# Shaping a nanobody against an Adhaeribacter DUF2283 protein

The surface this nanobody covers, on a DUF2283 domain-containing protein from Adhaeribacter, is a set of strands with neighbouring loops, where nonpolar side chains lie among acidic and polar ones. All structures and binding effects described here are computed, and only experiments could confirm them.

Target sequence: MWVKYNPGWLVALLQEQLPDKVDTIEAAKQCTRGVWEKKNYIYFVSIKNPDLPGSEWQFKENLILEDADRGMVVLDILKDGRIGGIQFVSSEE

Starting nanobody: QVQLQESGGGLVQAGGSLRLSCAVSGITRPPRRMYWYRQAPGKQRELVAIITQNGSTGYADSAKGRFTISRDNTKNTVYLQMDNLKPEDTAVYYCNAGGLLSSYWGQGTQVTVSS

Backbone model:
């Protein structure tokens, strides 16, 4: 269920487009094991009982990025600074 | 359950404007994400715009500079202001409400832009 993931493309994208987001860049480097939901969402933090007391998933904010190969992507940033997940929003041709 | 109802579509001449609305009902909290998609005849459905939980917005290249997504959380409603409309914007426009892993679709509203 949890699989290896290479966040290298995301780290590079953030360094290029949002170099001042140092904490987010460091969080992206930690996105090395995740769970795919359908083909368009991967999460790196348990999604059990999201935003409820005791849950690891405590939503803080979204970051929207444009990647040349992957199109629009949305990061779910958690209150503890981790990247909870990545949504690949743009449809392929 | 969760229901989405689009409105505001219609016929408009090129260069004109329309404002689409999407009312969401059957929820206890505002949706985490709201999207507008469109589908022209014979084409794949494509993203037009997204508005996230904290109010960030994103646009497809075809919409940038012409369309504006916004939301009113007190009414659980999302809007798409479409300006400088072109014939190639002719499509059925769908709103989508996304939770973390779930999504809900409206029935769509037709937008037709005549030259």
């Amino acid at each position: 269920m949890w699989v290896k993931y290479n966040p290298g493309w995301l780290v590079a994208l953030l360094q290029e487009q949002l170099p001042d987001k140092v904490d987010t860049i460091e969080a992206a480097k930690q996105c090395t094991r995740g769970v795919w939901e359908k083909k368009n969402y991967i999460y790196f933090v348990s999604i059990k009982n999201p935003d409820l007391p005791g849950s690891e998933w405590q939503f803080k904010e979204n970051l929207i990025l444009e990647d040349a190969d992957r199109g629009m992507v949305v990061l779910d940033i958690l209150k503890d600074g981790r990247i909870g997940g990545i949504q690949f929003v743009s449809s392929e041709e | 359950q969760v229901q989405l109802q689009e409105s505001g579509g219609g016929l408009v001449q090129a260069g004109g404007s329309l404002r689409l609305s999407c009312a969401v009902s059957g929820i206890t909290r505002p949706p985490r994400r709201m999207y507008w998609y469109r589908q022209a005849p014979g084409k794949q459905r494509e993203l037009v715009a997204i508005i996230t939980q904290n109010g960030s917005t994103g646009y497809a290249d075809s919409a940038k500079g012409r369309f504006t997504i916004s939301r009113d959380n007190t009414k659980n409603t999302v809007y798409l202001q479409m300006d400088n409309l072109k014939p190639e914007d002719t499509a059925v426009y769908y709103c989508n409400a996304g939770g973390l892993l779930s999504s809900y679709w409206g029935q769509g509203t037709q937008v037709t832009v005549s030259s």

Numbering runs sequentially along each chain, without an antibody numbering scheme. Every mutation is made in the binder, on the best design so far, called the current lead.

Initially, the binder's CDR1 meets target V74, D76, Q87 and V89, while CDR2 lies along target F59, E61, N62, I64 and M72. CDR3 reaches target E37, Y41, I47, P50 and W57.

## Trial 1

The mutations are R to G at position 33 and G to P at position 58. Binder R33 forms a salt bridge with target D76, hydrogen-bonds to Q87 and rests on V74. Binder G58 grazes target I64 and M72.

The variant is predicted to bind far worse. The pose shifts, with binder P58 against target I64 and G33 only brushing target N62. Glycine has no side chain to replace arginine's interactions, a likely cost, though proline may contribute.

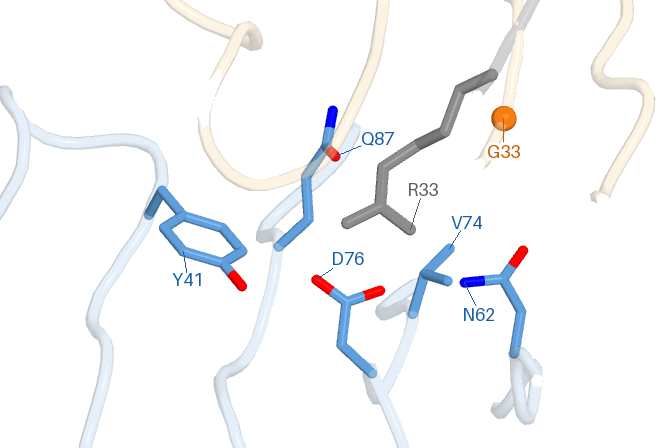
R to G at position 33 near target V74, D76 and Q87, with the old side chain gray, the new one orange and target residues blue. These views use one predicted model apiece and draw its polar contacts as dashes; only those that persist from model to model count as bonds in the text.

## Trial 2

This trial changes P to I at position 31, N to L at 54, G to F at 58 and L to P at 101. Binder P31 has no stable contact, and G58 very little. Binder N54 touches target E61 and hydrogen-bonds to the N62 backbone, while binder L101 lies against target E37 and I47.

By the score, the result is inferior. Binder F58 gains target I64 and M72, but L54 and P101 scarcely reach their old partners, and binder L100 loses target P50. Proline may distort CDR3.

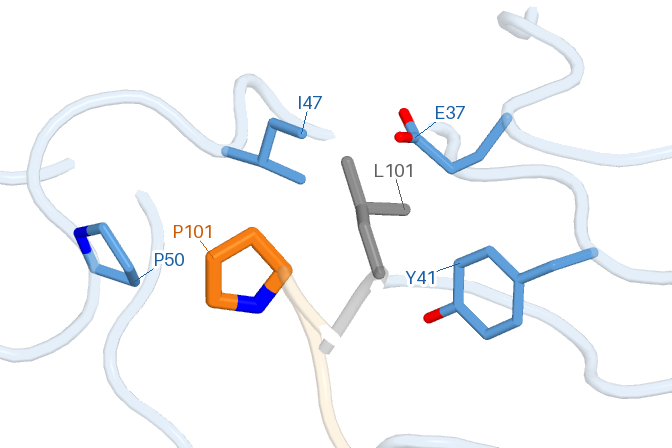
L to P at position 101, with target E37, Y41, I47 and P50.

## Trial 3

Here R becomes P at position 33, T becomes R at 52, G becomes A at 58 and L becomes Y at 101. Binder R33, G58 and L101 have their starting contacts, and T52 sits against target N62 and I64.

Predicted binding is much worse, and the pose moves. Binder P33 meets target N62, R52 keeps target I64, and Y101 only skims target P50. The new arginine does not take over the bridge to target D76, suggesting that a charge must be placed precisely.

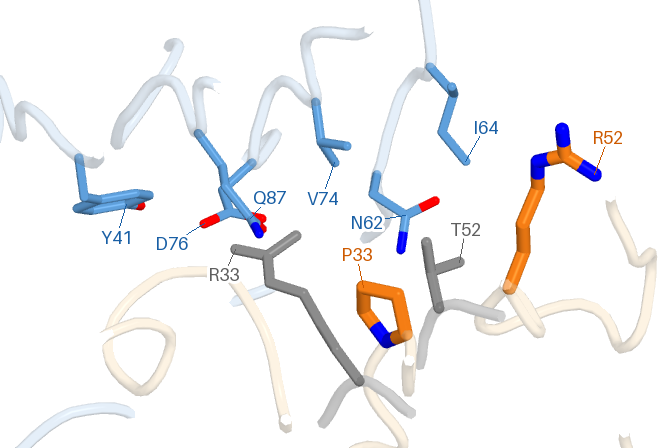
R to P at position 33 and T to R at 52, with target N62, I64, D76 and Q87.

## Trial 4

The changes are Q to D at position 53 and L to R at position 100. Binder Q53 rests on target F59, and binder L100 nestles among target Y41, I47, P50 and W57.

This design is far inferior by the score, with no reliable pose from which to read contacts. Both mutations put charge where nonpolar groups lay, and shedding water there would plausibly be costly.

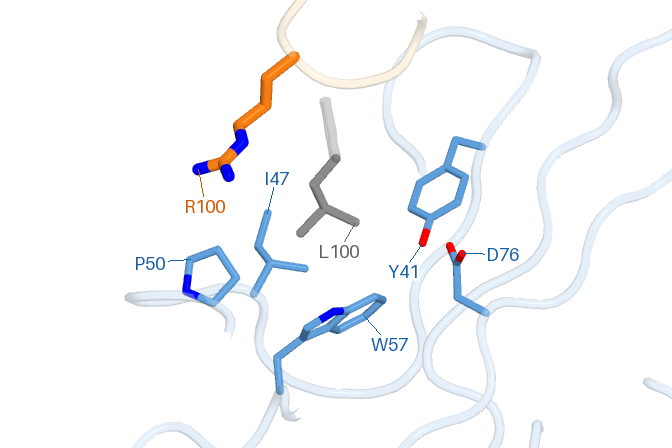
L to R at position 100, laid onto the earlier pose, with target Y41, I47, P50 and W57.

## Trial 5

Y changes to L at position 35, and T to I at position 57. Binder Y35 hydrogen-bonds to target Q87 and touches V89, while binder T57 brushes target I64.

The pair is predicted to bind better and becomes the current lead. Binder L35 keeps target V89 without the Q87 bond, and I57 remains peripheral. Binder framework residue Y37 gains a hydrogen bond to the target V89 backbone, although binder L47 and I50 lose some packing. The smaller leucine may let the framework settle against the target.

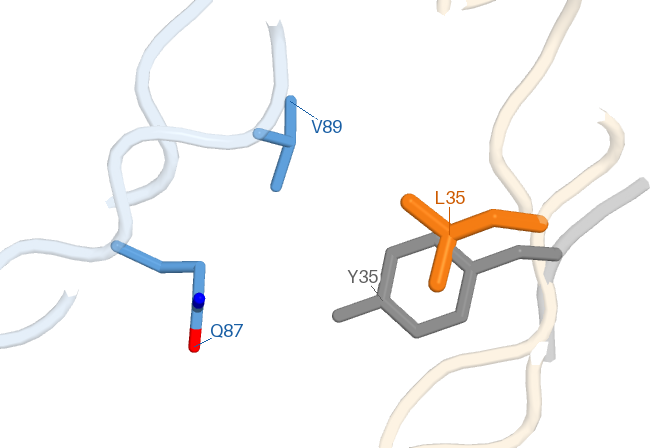
Y to L at position 35, beside target Q87 and V89.

## Trial 6

The mutations are R to H at position 33, T to S at 52, S to T at 56 and L to W at 100. Binder R33 engages target D76 and Q87, T52 meets target N62 and I64, S56 touches target I64, and L100 occupies its nonpolar patch.

The score rates this variant far inferior. Binder H33 bonds to target Q87 but loses D76, and S52 and T56 keep target N62 and I64 respectively. Binder W100 retains only target P50 and W57, so the larger ring may fit the patch poorly.

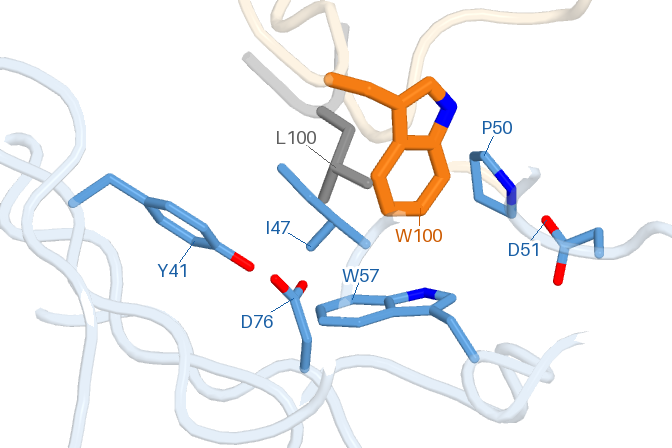
L to W at position 100, with target Y41, I47, P50 and W57.

## Trial 7

In CDR2, Q becomes E at position 53, N becomes R at 54, I becomes T at 57 and Y becomes S at 59. Binder Q53 contacts target F59, and N54 meets target E61 and the N62 backbone. Binder I57 grazes target I64, and Y59 grazes target E66 and M72.

The combination is superior by the score and is carried forward. Binder R54 forms a salt bridge with target E61, while E53, T57 and S59 make only faint contact. Binder R32, R33 and Y37 gain packing on target F59, V74 and E92 respectively. Either the bridge or this wider adjustment could explain the gain.

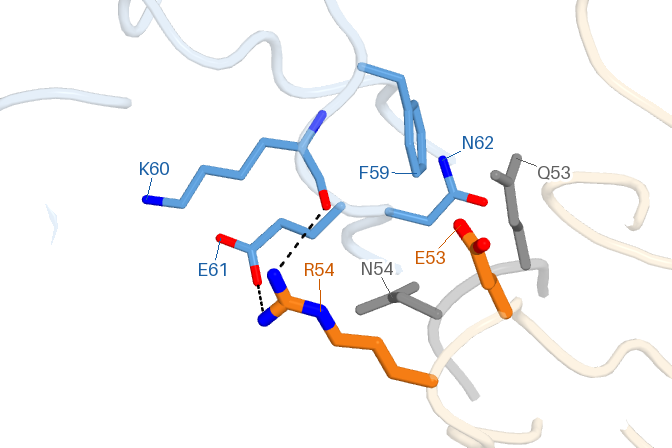
N to R at position 54 and Q to E at 53, with target F59, E61 and N62.

## Trial 8

This trial changes R to G at position 29, L to Y at 35, R to N at 54 and G to E at 98. Binder R29 and G98 lightly touch target D51 and Q87 respectively. Binder L35 rests on target V89, and R54 pairs with target E61.

Binding is predicted to be far worse. Binder Y35 and E98 both hydrogen-bond to target Q87, but N54 lacks the salt bridge and binder Y37 trades the target V89 backbone for that of S90. The added bonds may not repay this rearrangement.

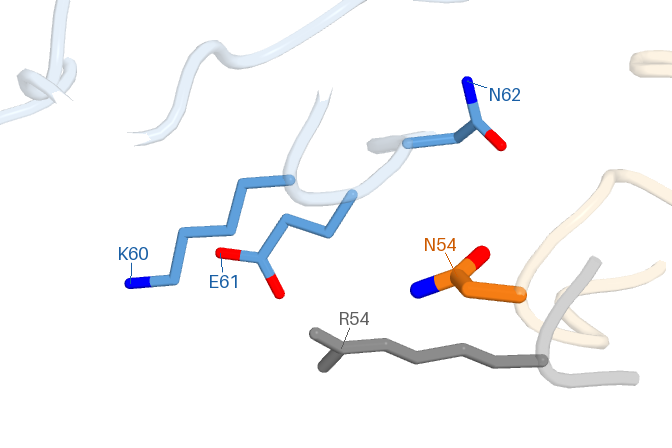
R to N at position 54, near target K60, E61 and N62.

## Trial 9

The mutations are R to E at position 32, R to S at 33, G to Y at 58 and N to W at 96. Binder R32 pairs with target D51 and lies on F59, while binder R33 ties together target N62, V74, D76 and Q87. Binder G58 and N96 only skim the target.

The variant proves far inferior by the score, and its placement is uncertain. Removing both arginines and adding an acid probably suits this acidic surface badly, and the new rings may also crowd it.

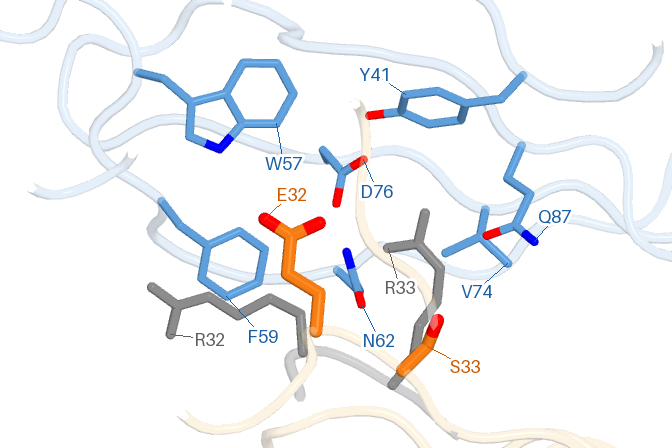
R to S at position 33 and R to E at 32, laid onto the earlier pose, with target F59, N62, D76 and Q87.

## Trial 10

L changes to Y at position 35, and E to Q at position 53. Binder L35 contacts target V89, and binder E53 grazes target F59.

Compared with the current lead, predicted binding is far worse. Binder Y35 regains its bond to target Q87, but binder Y37 loses the target V89 backbone and the binder G99 backbone loses target Q87. Since binder Q53 makes the same faint contact as E53, tyrosine is the likelier cause: one new hydrogen bond can displace others.

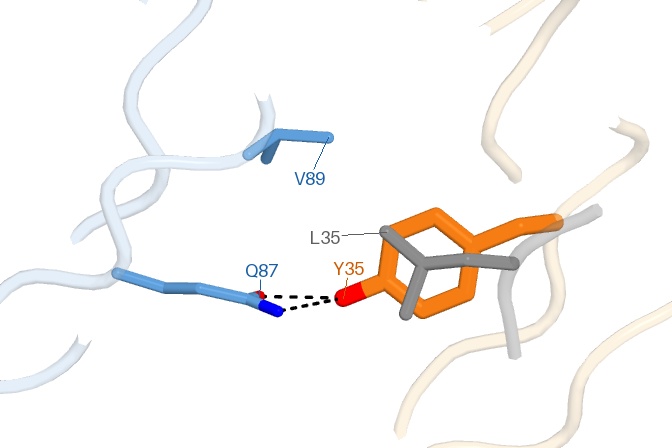
L to Y at position 35, with target Q87 and V89.

## Trial 11

Here R becomes K at position 29, R becomes Y at 33, L becomes S at 35 and T becomes S at 52. Binder R29 brushes target D51, R33 holds its network around target D76, L35 covers target V89, and T52 meets target N62 and I64.

The outcome is far inferior by the score. The nanobody adopts a different pose, with its Y33 against target I64, E66 and M72, and K29, S35 and S52 without stable partners. Too little of the original interface may remain to hold it in place.

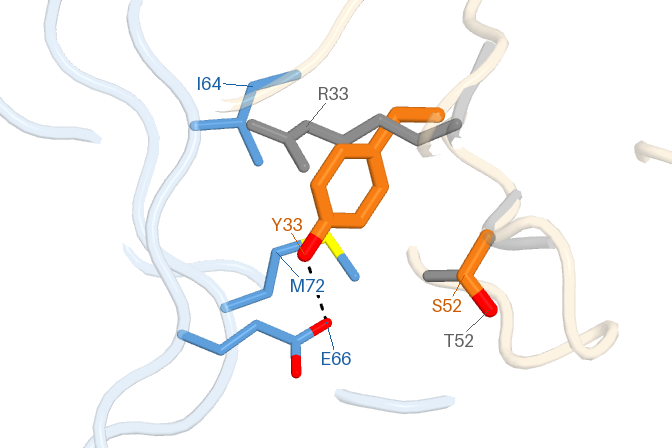
R to Y at position 33 and T to S at 52, with the old binder laid onto the new pose beside target I64, E66 and M72.

## Trial 12

The changes are R to M at position 33, R to S at 54, S to A at 59 and G to A at 99. Binder R33 and R54 pair with target D76 and E61 respectively. Binder S59 grazes target M72, and the G99 backbone bonds to target Q87.

This design is predicted to bind much worse. Binder M33 still lies against target V74 and Q87, but both salt bridges and the backbone bond disappear. Methionine mimics arginine's nonpolar stem, which seems insufficient without the charged tip.

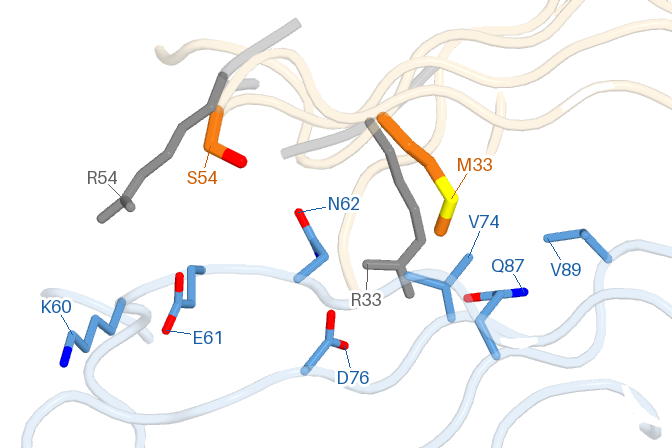
R to M at position 33 and R to S at 54, with target E61, V74, D76 and Q87.

## Trial 13

R changes to H at positions 32 and 33, S to W at 59 and L to V at 100. The binder arginines pair with target D51 and D76, S59 skims target M72, and L100 fills its patch.

By the score, the variant is far inferior. Binder H32 hydrogen-bonds to target D51 and H33 to target N62 and Q87, but neither forms a salt bridge. Binder V100 loses target Y41, and W59 adds little. Histidine, shorter and mostly neutral, probably cannot replace arginine's ionic pairing.

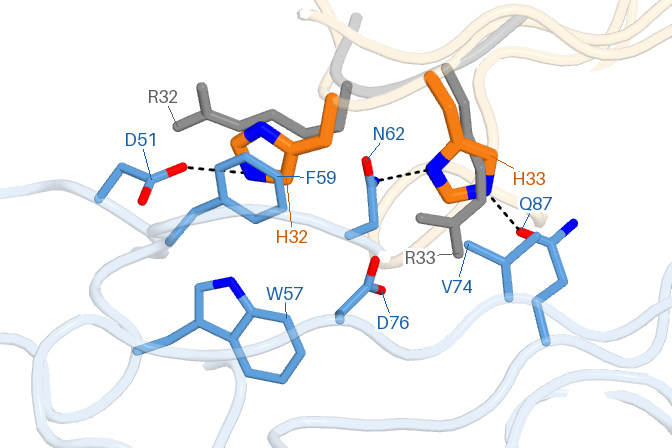
R to H at positions 33 and 32, with target D51, N62, D76 and Q87.

## Trial 14

This trial changes R to K at position 33, I to Y at 50, S to I at 59 and G to W at 99. Binder R33 and G99 both bond to target Q87, with R33 also bridging to D76. Binder I50 lightly touches target I64, M72 and V74, and S59 grazes target M72.

Predicted binding is far worse, and no dependable pose emerges. Lysine keeps the charge but lacks arginine's broad hydrogen-bonding group. The added rings could equally be responsible.

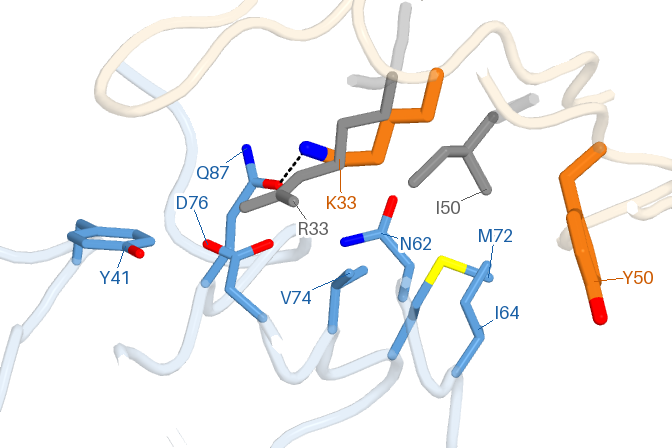
R to K at position 33 and I to Y at 50, with target M72, V74, D76 and Q87.

## Trial 15

The mutations are R to Y at position 33, I to F at 50, T to I at 57 and G to L at 99. Binder R33 and G99 share target Q87, R33 pairs with target D76, and I50 and T57 lie loosely near target I64.

The score places this design far below the current lead. In a shifted pose, binder Y33 rests on target V74 and F50 on target I64, while L99 hardly reaches target Q87. Extra nonpolar packing apparently fails to replace the lost polar interactions.

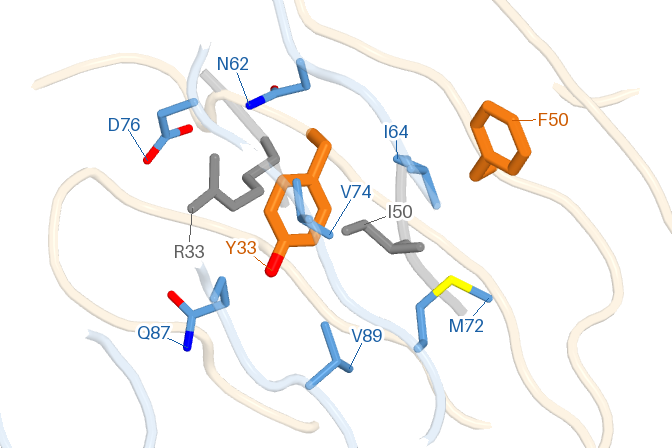
R to Y at position 33 and I to F at 50, with target I64, V74, D76 and Q87.

## Trial 16

E becomes Q at position 53, R becomes D at 54, S becomes W at 56 and S becomes Y at 59. Binder R54 pairs with target E61, while binder E53, S56 and S59 graze target F59, I64 and M72 respectively.

The variant is predicted to bind better and takes over as the current lead. Binder Q53 settles on target F59 and W56 on target I64, while D54 and Y59 have no stable contact. The binder R32 backbone bonds to target N62, and binder S103 reaches target K38. The E61 bridge is thus dispensable here, perhaps because the new packing outweighs it.

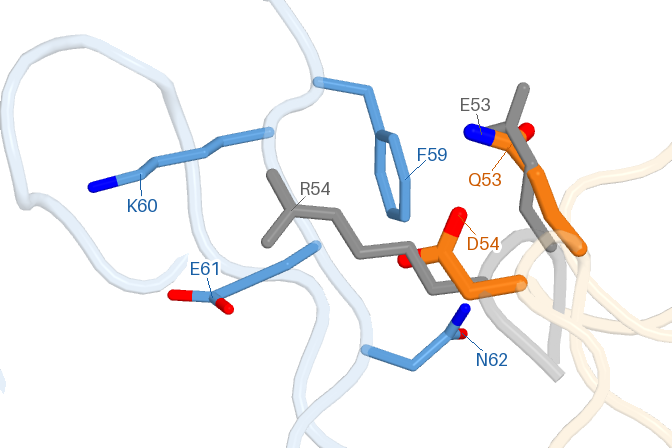
E to Q at position 53 and R to D at 54, with target F59, E61 and N62.

## Trial 17

The changes are I to S at position 50, L to P at 100, S to A at 102 and S to I at 103. Binder I50 contacts target M72, and L100 sits in its patch. Binder S102 skims target Y41 and Q87, and S103 touches target K38.

This combination is far inferior by the score and has no convincing pose. A plausible reason is that it removes nonpolar packing at separate sites while proline constrains CDR3.

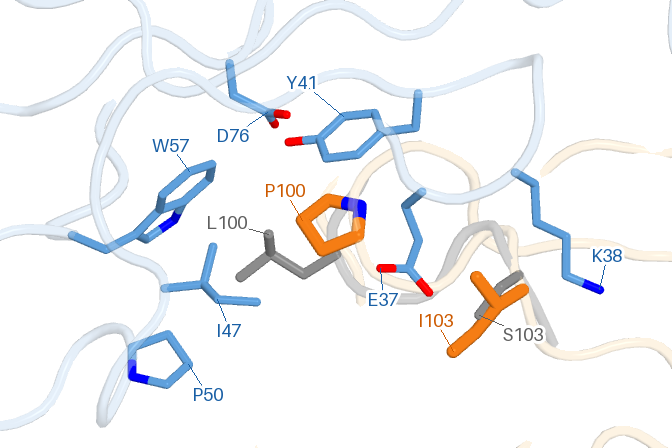
L to P at position 100 and S to I at 103, laid onto the earlier pose, with target K38, Y41, I47, P50 and W57.

## Trial 18

Here R becomes S at position 29, L becomes Y at 35, Q becomes I at 53 and W becomes S at 56. Binder R29 forms a salt bridge with target D51, while binder L35, Q53 and W56 rest on target V89, F59 and I64 respectively.

The design is predicted to bind far worse. Binder Y35 lies against target Q87 and V89, and I53 keeps target F59. However, binder S29 loses target D51, S56 scarcely reaches target I64, and R32 and R33 lose their bonds to target N62. Any of these losses could contribute.

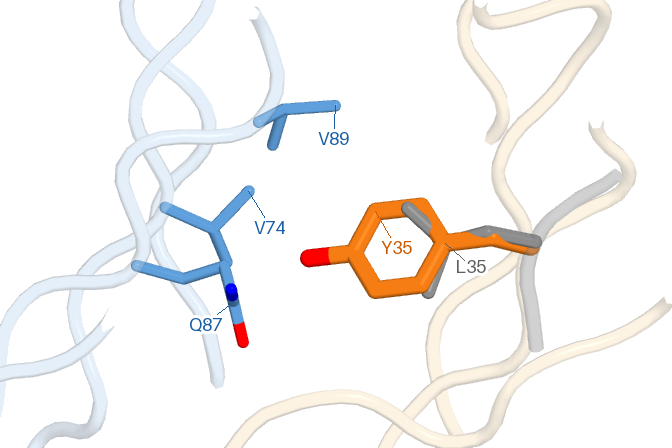
L to Y at position 35, with target V74, Q87 and V89.

## What this target wants from a binder

The best design comes from trial 16 and is far superior to the start by the score, with a confidently predicted interface. Its net changes are Y to L at position 35, N to D at 54 and S to W at 56.

Final nanobody: QVQLQESGGGLVQAGGSLRLSCAVSGITRPPRRMLWYRQAPGKQRELVAIITQDGWTGYADSAKGRFTISRDNTKNTVYLQMDNLKPEDTAVYYCNAGGLLSSYWGQGTQVTVSS

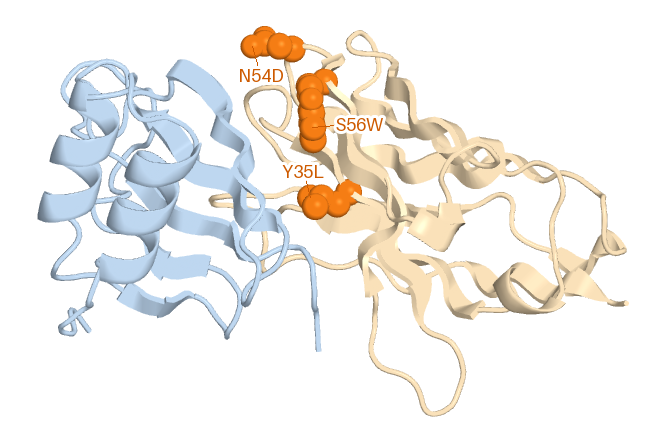
The final complex, with the target pale blue, the binder pale orange and side chains that differ from the start as orange spheres.

Because mutations always come in groups, assignments to single positions remain inferences. The predictions favor arginine in CDR1, above all at position 33, where it pairs with target D76, bonds to N62 and Q87, and rests on V74. Every variant replacing it is predicted to bind far worse. Binder R29 and R32 add salt bridges to target D51.

They also favor nonpolar side chains of fitting size: leucine at position 100 among target Y41, I47, P50 and W57, and leucine at 35 against target V89. Binder L47 and I50 cover target M72, Q53 lies on target F59, and W56 covers target I64. Binder Y37 and the G99 backbone bond to the target V89 backbone and Q87 respectively. Position 54 is more permissive, with asparagine, arginine and aspartate each appearing in a lead.

The predictions disfavor removing the CDR1 charges, returning to tyrosine at position 35, adding a side chain at 99, and charging, resizing or rigidifying position 100. An added contact appears worthwhile only when the surrounding interface stays in place.